Reading a Nanobody Interface on a MoaD/ThiS Family Protein

A single proline gives this binding site its character. It is a rigid, greasy knob in a loop between a helix and a strand, and five residues of the starting binder meet it. The target is a MoaD/ThiS family protein from Thermanaeromonas, one of a family of small sulfur carriers with a ubiquitin-like fold. The binder is a nanobody, which reaches its target mainly through three loops, CDR1 to CDR3. Every structure and every binding outcome here is a model's reasonable guess, not a measurement.

Target sequence: MSTLKVDVRLYATLSKYSPAGGESRSFTMEVERGTTLAQLYEILRIPPGEIKQAFINGRRVEEDYVLQDKDEIGVFPPVAGG
Starting binder sequence: QVQLQESGGGLVQAGGSLRLSCAKSGRNSGVSVMGWFRQAPGKEREFVAAILLYQPIENYADSVKGRFTILRDKGMNTAYLQMNSLEPEDTAVYYCAARRDPYGYGDEWDFWGQGTQVTVSS

This is the structural model for those sequences.
Amino acid sequence: MSTLKVDVRLYATLSKYSPAGGESRSFTMEVERGTTLAQLYEILRIPPGEIKQAFINGRRVEEDYVLQDKDEIGVFPPVAGG
Amino acid sequence: QVQLQESGGGLVQAGGSLRLSCAKSGRNSGVSVMGWFRQAPGKEREFVAAILLYQPIENYADSVKGRFTILRDKGMNTAYLQMNSLEPEDTAVYYCAARRDPYGYGDEWDFWGQGTQVTVSS
Repeated sequence: MSTLKVDVRLYATLSKYSPAGGESRSFTMEVERGTTLAQLYEILRIPPGEIKQAFINGRRVEEDYVLQDKDEIGVFPPVAGG
Repeated sequence: QVQLQESGGGLVQAGGSLRLSCAKSGRNSGVSVMGWFRQAPGKEREFVAAILLYQPIENYADSVKGRFTILRDKGMNTAYLQMNSLEPEDTAVYYCAARRDPYGYGDEWDFWGQGTQVTVSS
């Protein structure tokens, strides 16, 4: 079993990196087991400077977090000043 | 320069299936996403599904999740919409659309087909 399914929601200006753009900022993706949050950003081609923080199931996580099946991931840009 | 041509629309009974196709032509497109919208009579056009061509990641409107599947061919010039378990509420003109990469263009859908009618009878 080598792939997982995760749910991604891209907030604010990050919604343009979803396939639907602003039409739907939430989507499901398949990733291989062992994929980190940083690797997820690389797959989505989100520039590093546009990401401030991420939450998974309501908890803040760092880029080295290893994704788990059915994780619900929210990704936020640095618009809130910090 | 990008031209989108839909096909596969028609009349189908409720519970049935239909597959739409959209061929993308033109050179040097910069297109990274293909998708489908629909417009029922008297309603605003609404998003249905999208697929990222280089990394086949899919988005769906909630109303079609689990029933519709968006696909693309290996050549990344054709998108398909497989529509299963069709309901009368799916009756609409279905439009193929395309977006360019967002990092220089935002999230606008710049290219549109002419539309194909899908009618689901009870």

Residues are numbered sequentially along each chain. The proline is target Pro19. Binder Val33, Ala50, Ile57 and Asn59 pack against it, while the Arg99 side chain hydrogen-bonds to the backbone of target Lys16, Ser18 and Pro19. Binder Pro102 rests on target Lys16 and Tyr17. The starting binder is the first running best.

1. Problem: Do Asn28 to Asp (CDR1) and Gln55 to Val (CDR2) together improve complementarity with the target? Solution: No, predicted binding worsens greatly, and the running best stays. Asn28 has no steady target contact and Gln55 only grazes target Ile43, yet the model no longer finds a convincing placement for the binder. These contacts don't explain so large a drop.

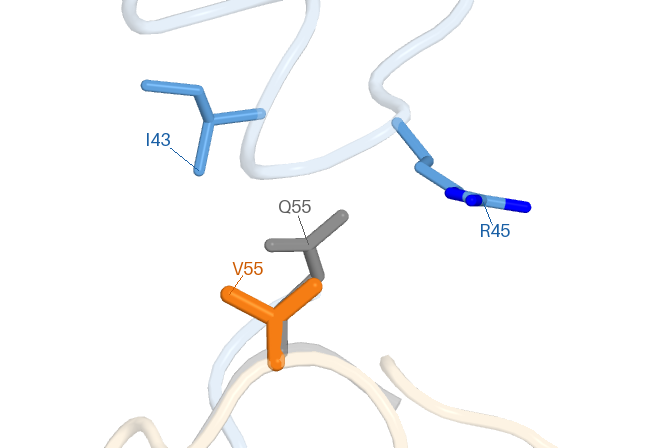
Gln55 to Val, with the old side chain gray, the new one orange and target Ile43 and Arg45 blue, the new design laid onto the earlier pose. Only one of the repeated predictions is pictured each time, with dashes for its possible hydrogen bonds; the text goes by what most predictions agree on, which may be fewer bonds.

2. Problem: Do Gln55 to Val and Asn59 to Gly, both in CDR2, strengthen or weaken the complex? Solution: They are predicted to weaken it badly, so neither is kept. Asn59 packs on target Pro19, Ala20 and Phe27, and its side chain hydrogen-bonds to the backbone of Ala20 and Ser26. Glycine has no side chain to do either job, which probably contributes, though Gln55 to Val is present too.

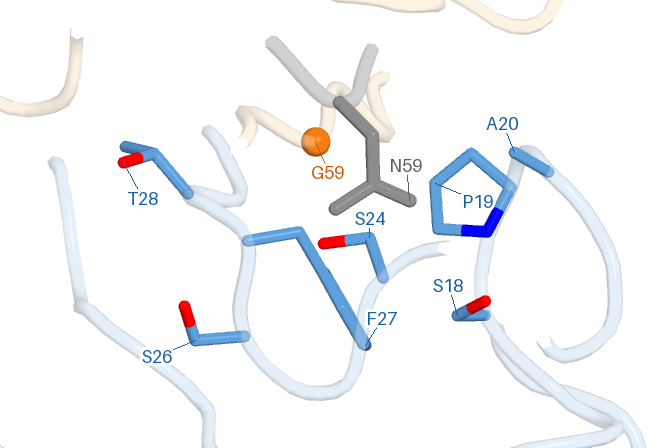
Asn59 to Gly, shown with target Pro19, Ala20, Ser26 and Phe27 among its neighbours.

3. Problem: I wonder if you could help me understand the effect of Ile57 to Leu (CDR2) and Arg99 to Leu (CDR3) on how well the binder recognises the target. Solution: Recognition is predicted to suffer severely, and the running best is unchanged. Ile57 packs on target Pro19, Phe27 and Met29; leucine is as greasy but shaped differently. At 99, leucine cannot replace arginine's hydrogen bonds to the target backbone. That second loss is the plainer likely cause, but the pair is not separated.

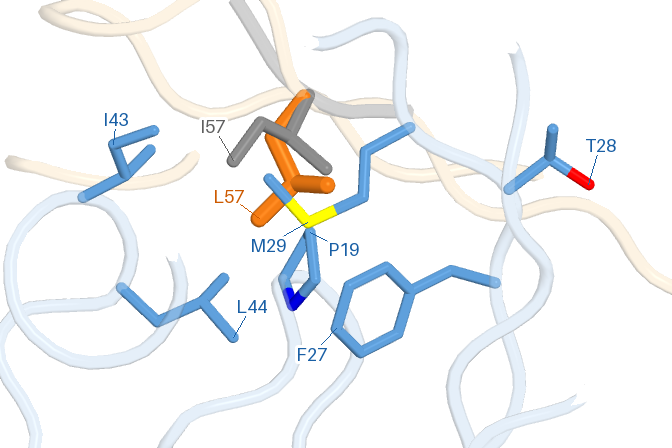
Ile57 to Leu beside target Pro19, Phe27 and Met29, the new design laid onto the earlier pose.

4. Problem: Characterise the effect of Ala50 to Tyr (CDR2) and Pro102 to Phe (CDR3) on binding. Solution: Unfavourable: predicted binding suffers heavily, and both are dropped. Ala50 lies against target Pro19 and Ala20, and Pro102 against Lys16 and Tyr17. Both replacements are much bulkier, so crowding is a reasonable inference, at one site or both.

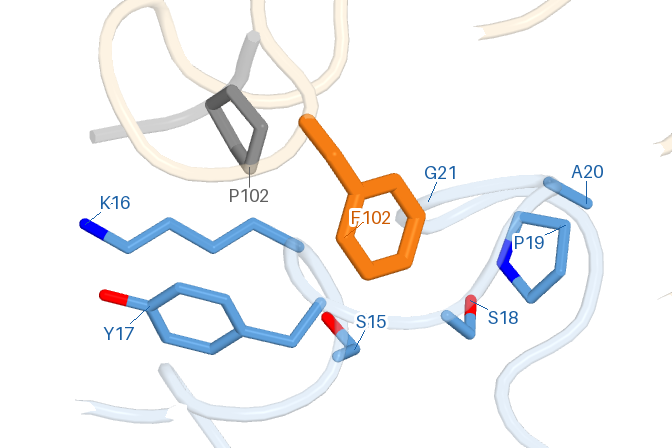
Pro102 to Phe near target Lys16 and Tyr17, the new design laid onto the earlier pose.

5. Problem: Do Ile57 to Thr and Pro102 to Asn improve the fit? Solution: No, binding is predicted to be far worse, and the running best stands. Both substitutions put a polar side chain where a greasy one packs: Ile57 on target Pro19, Phe27 and Met29, Pro102 on Lys16 and Tyr17. Lost greasy contact is the likely theme, with no telling which site matters more.

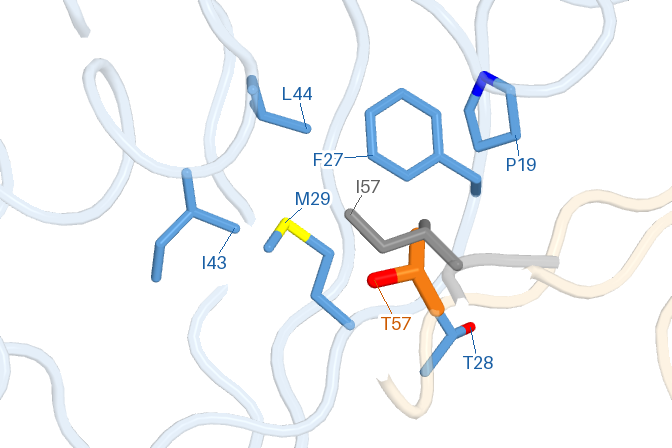
Ile57 to Thr beside target Pro19, Phe27 and Met29.

6. Problem: Do Asn28 to Asp and Val33 to Ala, both in CDR1, strengthen or weaken the complex? Solution: They are predicted to strengthen it, and this design becomes the running best. Residue 28 still has no steady contact, and the smaller Ala33 only brushes target Pro19. Elsewhere, binder Tyr103 now packs on target Tyr17, while Phe47 loses its contact with Ser24 and Asn59 its hydrogen bond to Ala20. The smaller side chain may let the binder settle better, but the two changes are not separated.

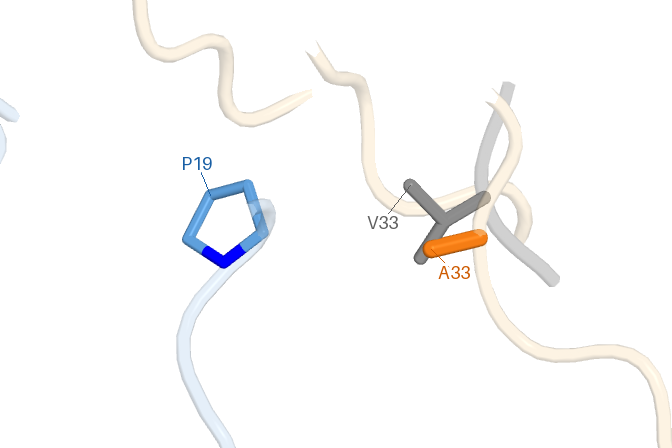
Val33 to Ala beside target Pro19.

7. Problem: I wonder if you could help me understand what Ala50 to Ser and Asn59 to Ser, both in CDR2, do to recognition of the target. Solution: Recognition is predicted to suffer, and the running best holds. Ser50 gains side-chain hydrogen bonds to the backbone of target Pro19 and Ala20. Ser59, however, keeps only packing on Pro19, losing Ala20, Phe27 and the hydrogen bonds to Ser24 and Ser26. Arg99 also loses its bond to Pro19. Serine's shorter reach at 59 probably costs more than Ser50 gains.

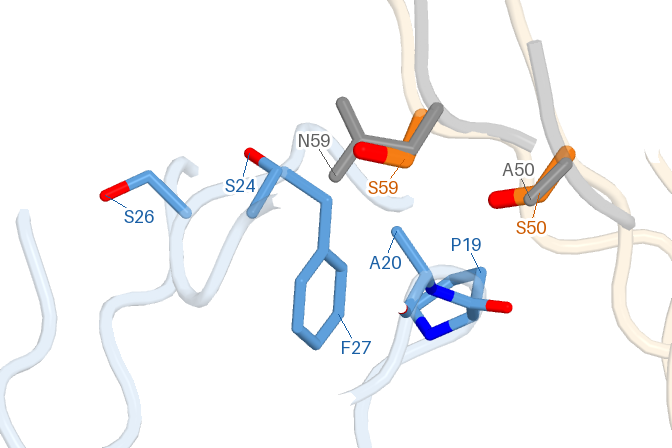
Ala50 to Ser and Asn59 to Ser, with target Pro19, Ala20, Ser24, Ser26 and Phe27.

8. Problem: Characterise the effect of Gln55 to Trp and Asn59 to Ile on binding. Solution: Neutral: predicted binding is about the same, and the running best is retained. Trp55 packs on target Met29 as well as Ile43 and hydrogen-bonds to the backbone of Glu30. Ile59 keeps the packing on Pro19, Ala20 and Phe27 but, being greasy, gives up the hydrogen bonds. Binder Asp101 gains a salt bridge with target Arg45, while Ala50, Arg99 and Tyr103 each lose a contact. Gains and losses seem to balance.

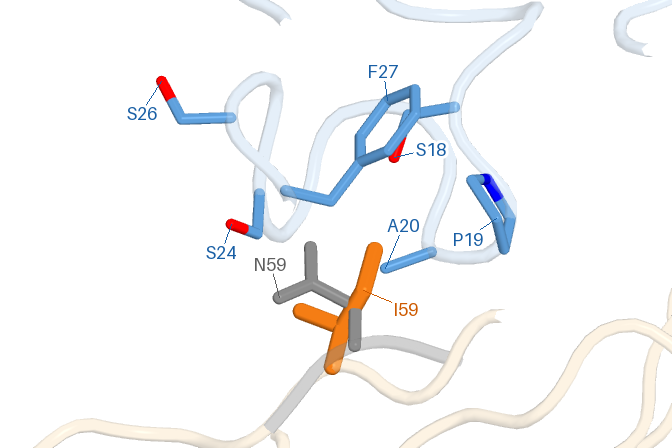
Asn59 to Ile beside target Pro19, Ala20 and Phe27.

9. Problem: Do Ala50 to Leu (CDR2) and Gly104 to Tyr (CDR3) improve complementarity? Solution: No, binding is predicted to worsen greatly, and neither is carried forward. Ala50 sits close against target Pro19 and Ala20, where leucine needs more room. Gly104 has no steady target contact, but tyrosine there is a large addition. Excess bulk is the likely problem, at an uncertain site.

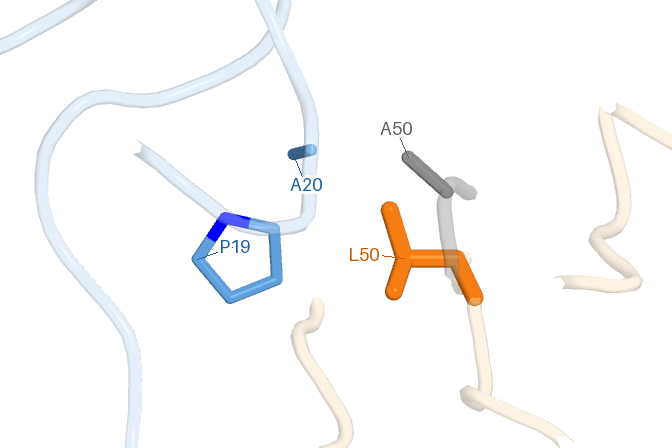
Ala50 to Leu beside target Pro19 and Ala20.

10. Problem: Do Ser29 to Asp and Ala33 to Val, both in CDR1, strengthen or weaken the complex? Solution: They are predicted to weaken it, so Ala33 stays in the running best. The binder shifts on the target, and Val33 grazes Ala20 instead of Pro19. Side-chain hydrogen bonds to the target backbone disappear: Asn59 to Ser24, Tyr103 to Arg45 and Asp107 to Gly22. Valine's extra size may cause the shift, although Asp29, itself without steady contact, cannot be excluded.

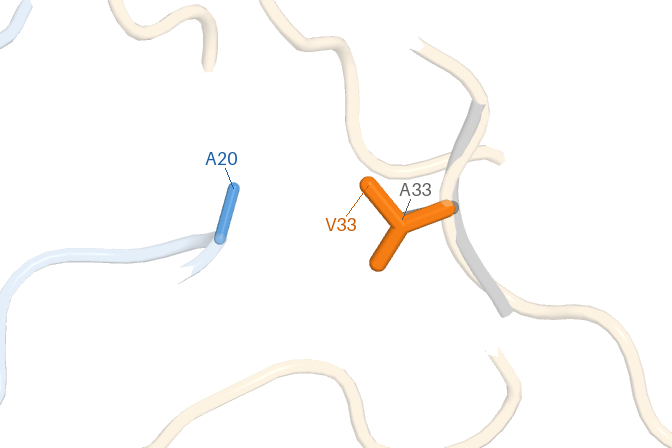
Ala33 to Val near target Ala20, the old binder laid onto the new pose.

11. Problem: I wonder if you could help me understand the effect of Glu58 to Ile (CDR2) and Arg99 to Gln (CDR3) on recognition. Solution: Recognition is predicted to suffer severely, and the running best remains. Glu58 only skims target Pro19, Phe27 and Thr28. Arg99 makes three hydrogen bonds to the target backbone; glutamine is polar too, but shorter and uncharged. The change at 99 is the likelier culprit, though not an isolated one.

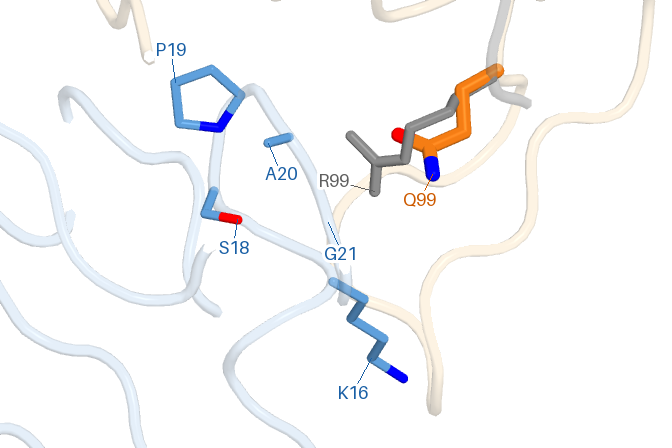
Arg99 to Gln near target Lys16, Ser18 and Pro19, the new design laid onto the earlier pose.

12. Problem: Characterise the effect of Tyr54 to Phe (CDR2) and Arg99 to Ser on binding. Solution: Unfavourable: binding is predicted to be far poorer, and both are set aside. Phenylalanine keeps the ring that Tyr54 packs on target Arg45, losing only the hydroxyl. Serine is far too short to span what Arg99 spans, which is probably the heavier loss.

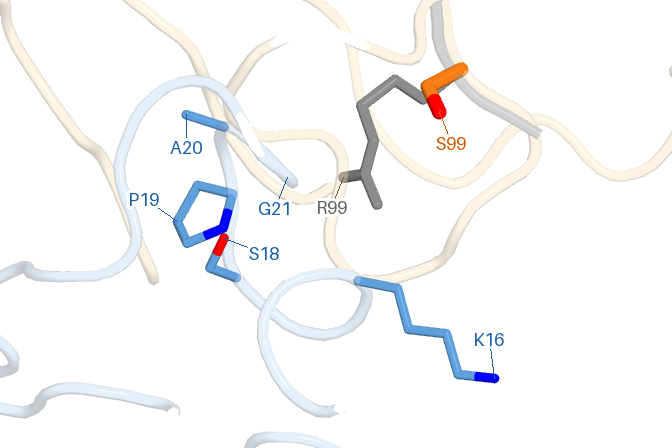
Arg99 to Ser near target Lys16, Ser18 and Pro19, the new design laid onto the earlier pose.

13. Problem: Do Arg99 to Asn and Tyr103 to Trp, both in CDR3, improve the fit? Solution: No, predicted binding falls sharply, and the running best is kept. Asparagine is shorter than arginine and lacks its charge. Tyr103 packs on target Tyr17 and Pro47 and hydrogen-bonds through its side chain to the backbone of Arg45; tryptophan is aromatic but larger. Either change could do the harm.

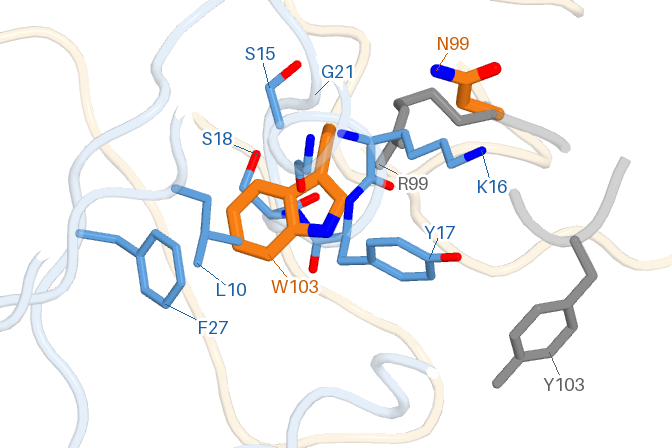
Arg99 to Asn and Tyr103 to Trp, with target Lys16, Tyr17 and Ser18 among the neighbours, the new design laid onto the earlier pose.

14. Problem: Do Gln55 to Val and Glu58 to Thr, both in CDR2, strengthen or weaken the complex? Solution: They are predicted to strengthen it, and this design becomes the running best. Val55 still packs on target Ile43, now greasy against greasy, and Thr58 keeps the light touch on Pro19, Phe27 and Thr28 without glutamate's charge. Asp107 gains a backbone-to-backbone hydrogen bond with Gly22, while Asn59 loses its bond to the Ser24 backbone. The better match in polarity may help, but the credit is shared.

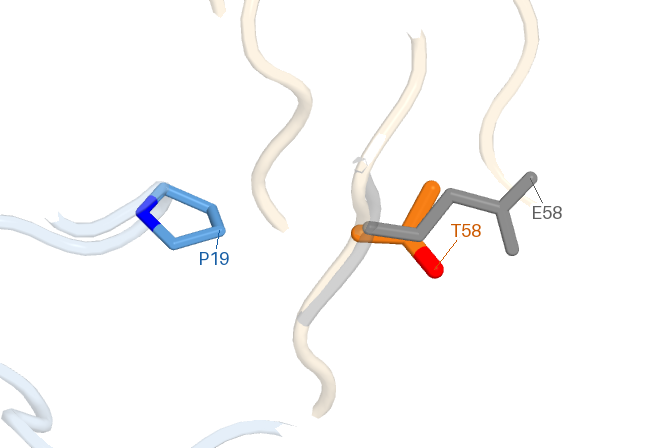
Glu58 to Thr beside target Pro19.

15. Problem: I wonder if you could help me understand how Leu52 to Pro (CDR2) and Pro102 to Gly (CDR3) affect recognition. Solution: Recognition is predicted to collapse, and the running best is untouched. Leu52 packs on target Ser18 and Pro19, and Pro102 on Lys16 and Tyr17. Proline is rigid and glycine has no side chain, so lost packing is a fair inference for the pair.

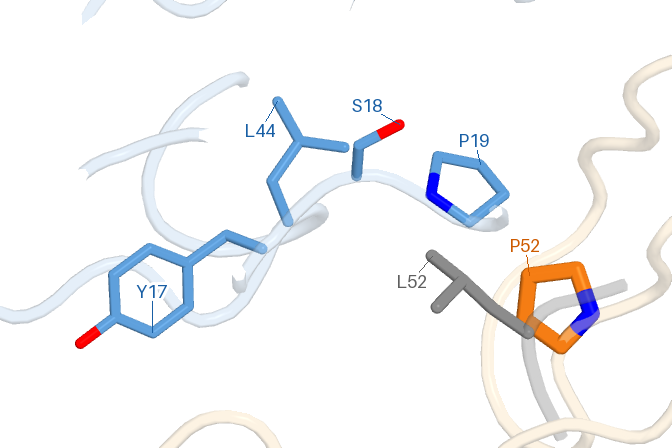
Leu52 to Pro near target Ser18 and Pro19.

16. Problem: Characterise the effect of Ile57 to Val and Arg99 to Tyr on binding. Solution: Unfavourable: predicted binding suffers greatly, and neither is adopted. Valine is only slightly smaller than isoleucine, but tyrosine lacks the positive charge of Arg99, which hydrogen-bonds to Lys16, Ser18 and Pro19 and packs on Gly21. The loss at 99 looks more serious, without being proven so.

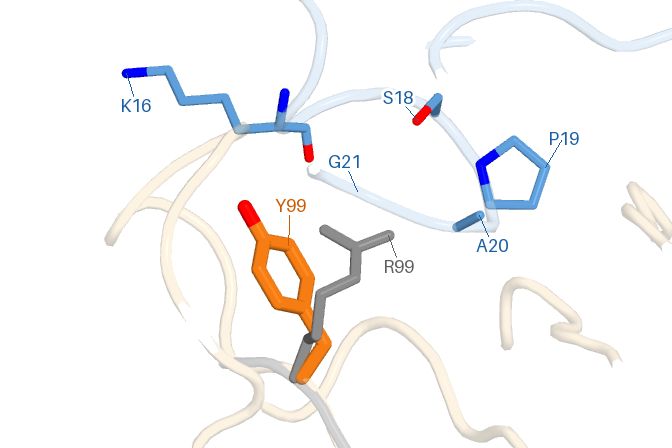
Arg99 to Tyr near target Lys16, Ser18, Pro19 and Gly21, the new design laid onto the earlier pose.

The overall best is the design from problem 14. It carries Asn28 to Asp, Val33 to Ala, Gln55 to Val and Glu58 to Thr, and is predicted to bind far better than the starting binder, with moderate confidence in its interface.

Final binder sequence: QVQLQESGGGLVQAGGSLRLSCAKSGRDSGVSAMGWFRQAPGKEREFVAAILLYVPITNYADSVKGRFTILRDKGMNTAYLQMNSLEPEDTAVYYCAARRDPYGYGDEWDFWGQGTQVTVSS

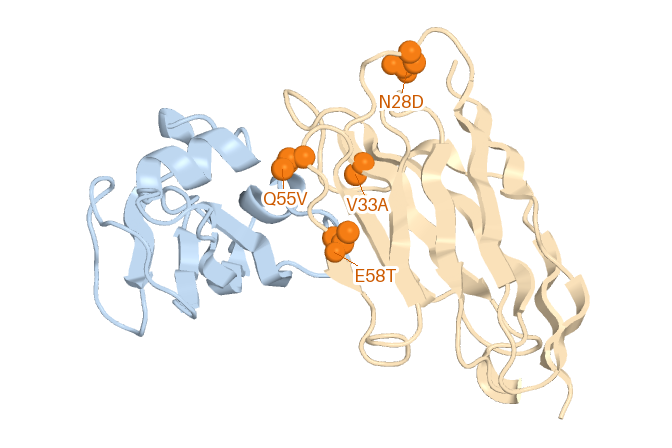
The whole final complex, target pale blue and binder pale orange, with the side chains that differ from the start as orange spheres.

What does this target want from a binder? The predictions favor a long, positively charged arginine at 99, reaching the backbone around Pro19: Leu, Gln, Ser, Asn and Tyr all fare far worse, though always beside a second change. They favor isoleucine at 57 against Pro19, Phe27 and Met29, and proline at 102 against Lys16 and Tyr17; every replacement tried at either fails badly, again in pairs.

Position 50 seems to want a small side chain. Tyrosine and leucine accompany large losses, and even serine comes with a loss, though Asn59 changes alongside it. Position 59 needs a side chain that fills space: glycine and serine accompany losses, while isoleucine, paired with Trp55, holds level without the hydrogen bonds. At 33, alanine looks better than valine in both directions tried, never in isolation.

At the edge, valine at 55 and threonine at 58 suit the improved binder together, yet valine at 55 appears in two early failures, so its value may depend on its surroundings. Leu52, Tyr54 and Tyr103 are each tested once, in pairs, and are best left alone. The main things to avoid are shortening or neutralising Arg99, crowding Ala50, and trading the greasy contacts at 57 and 102 for polar ones.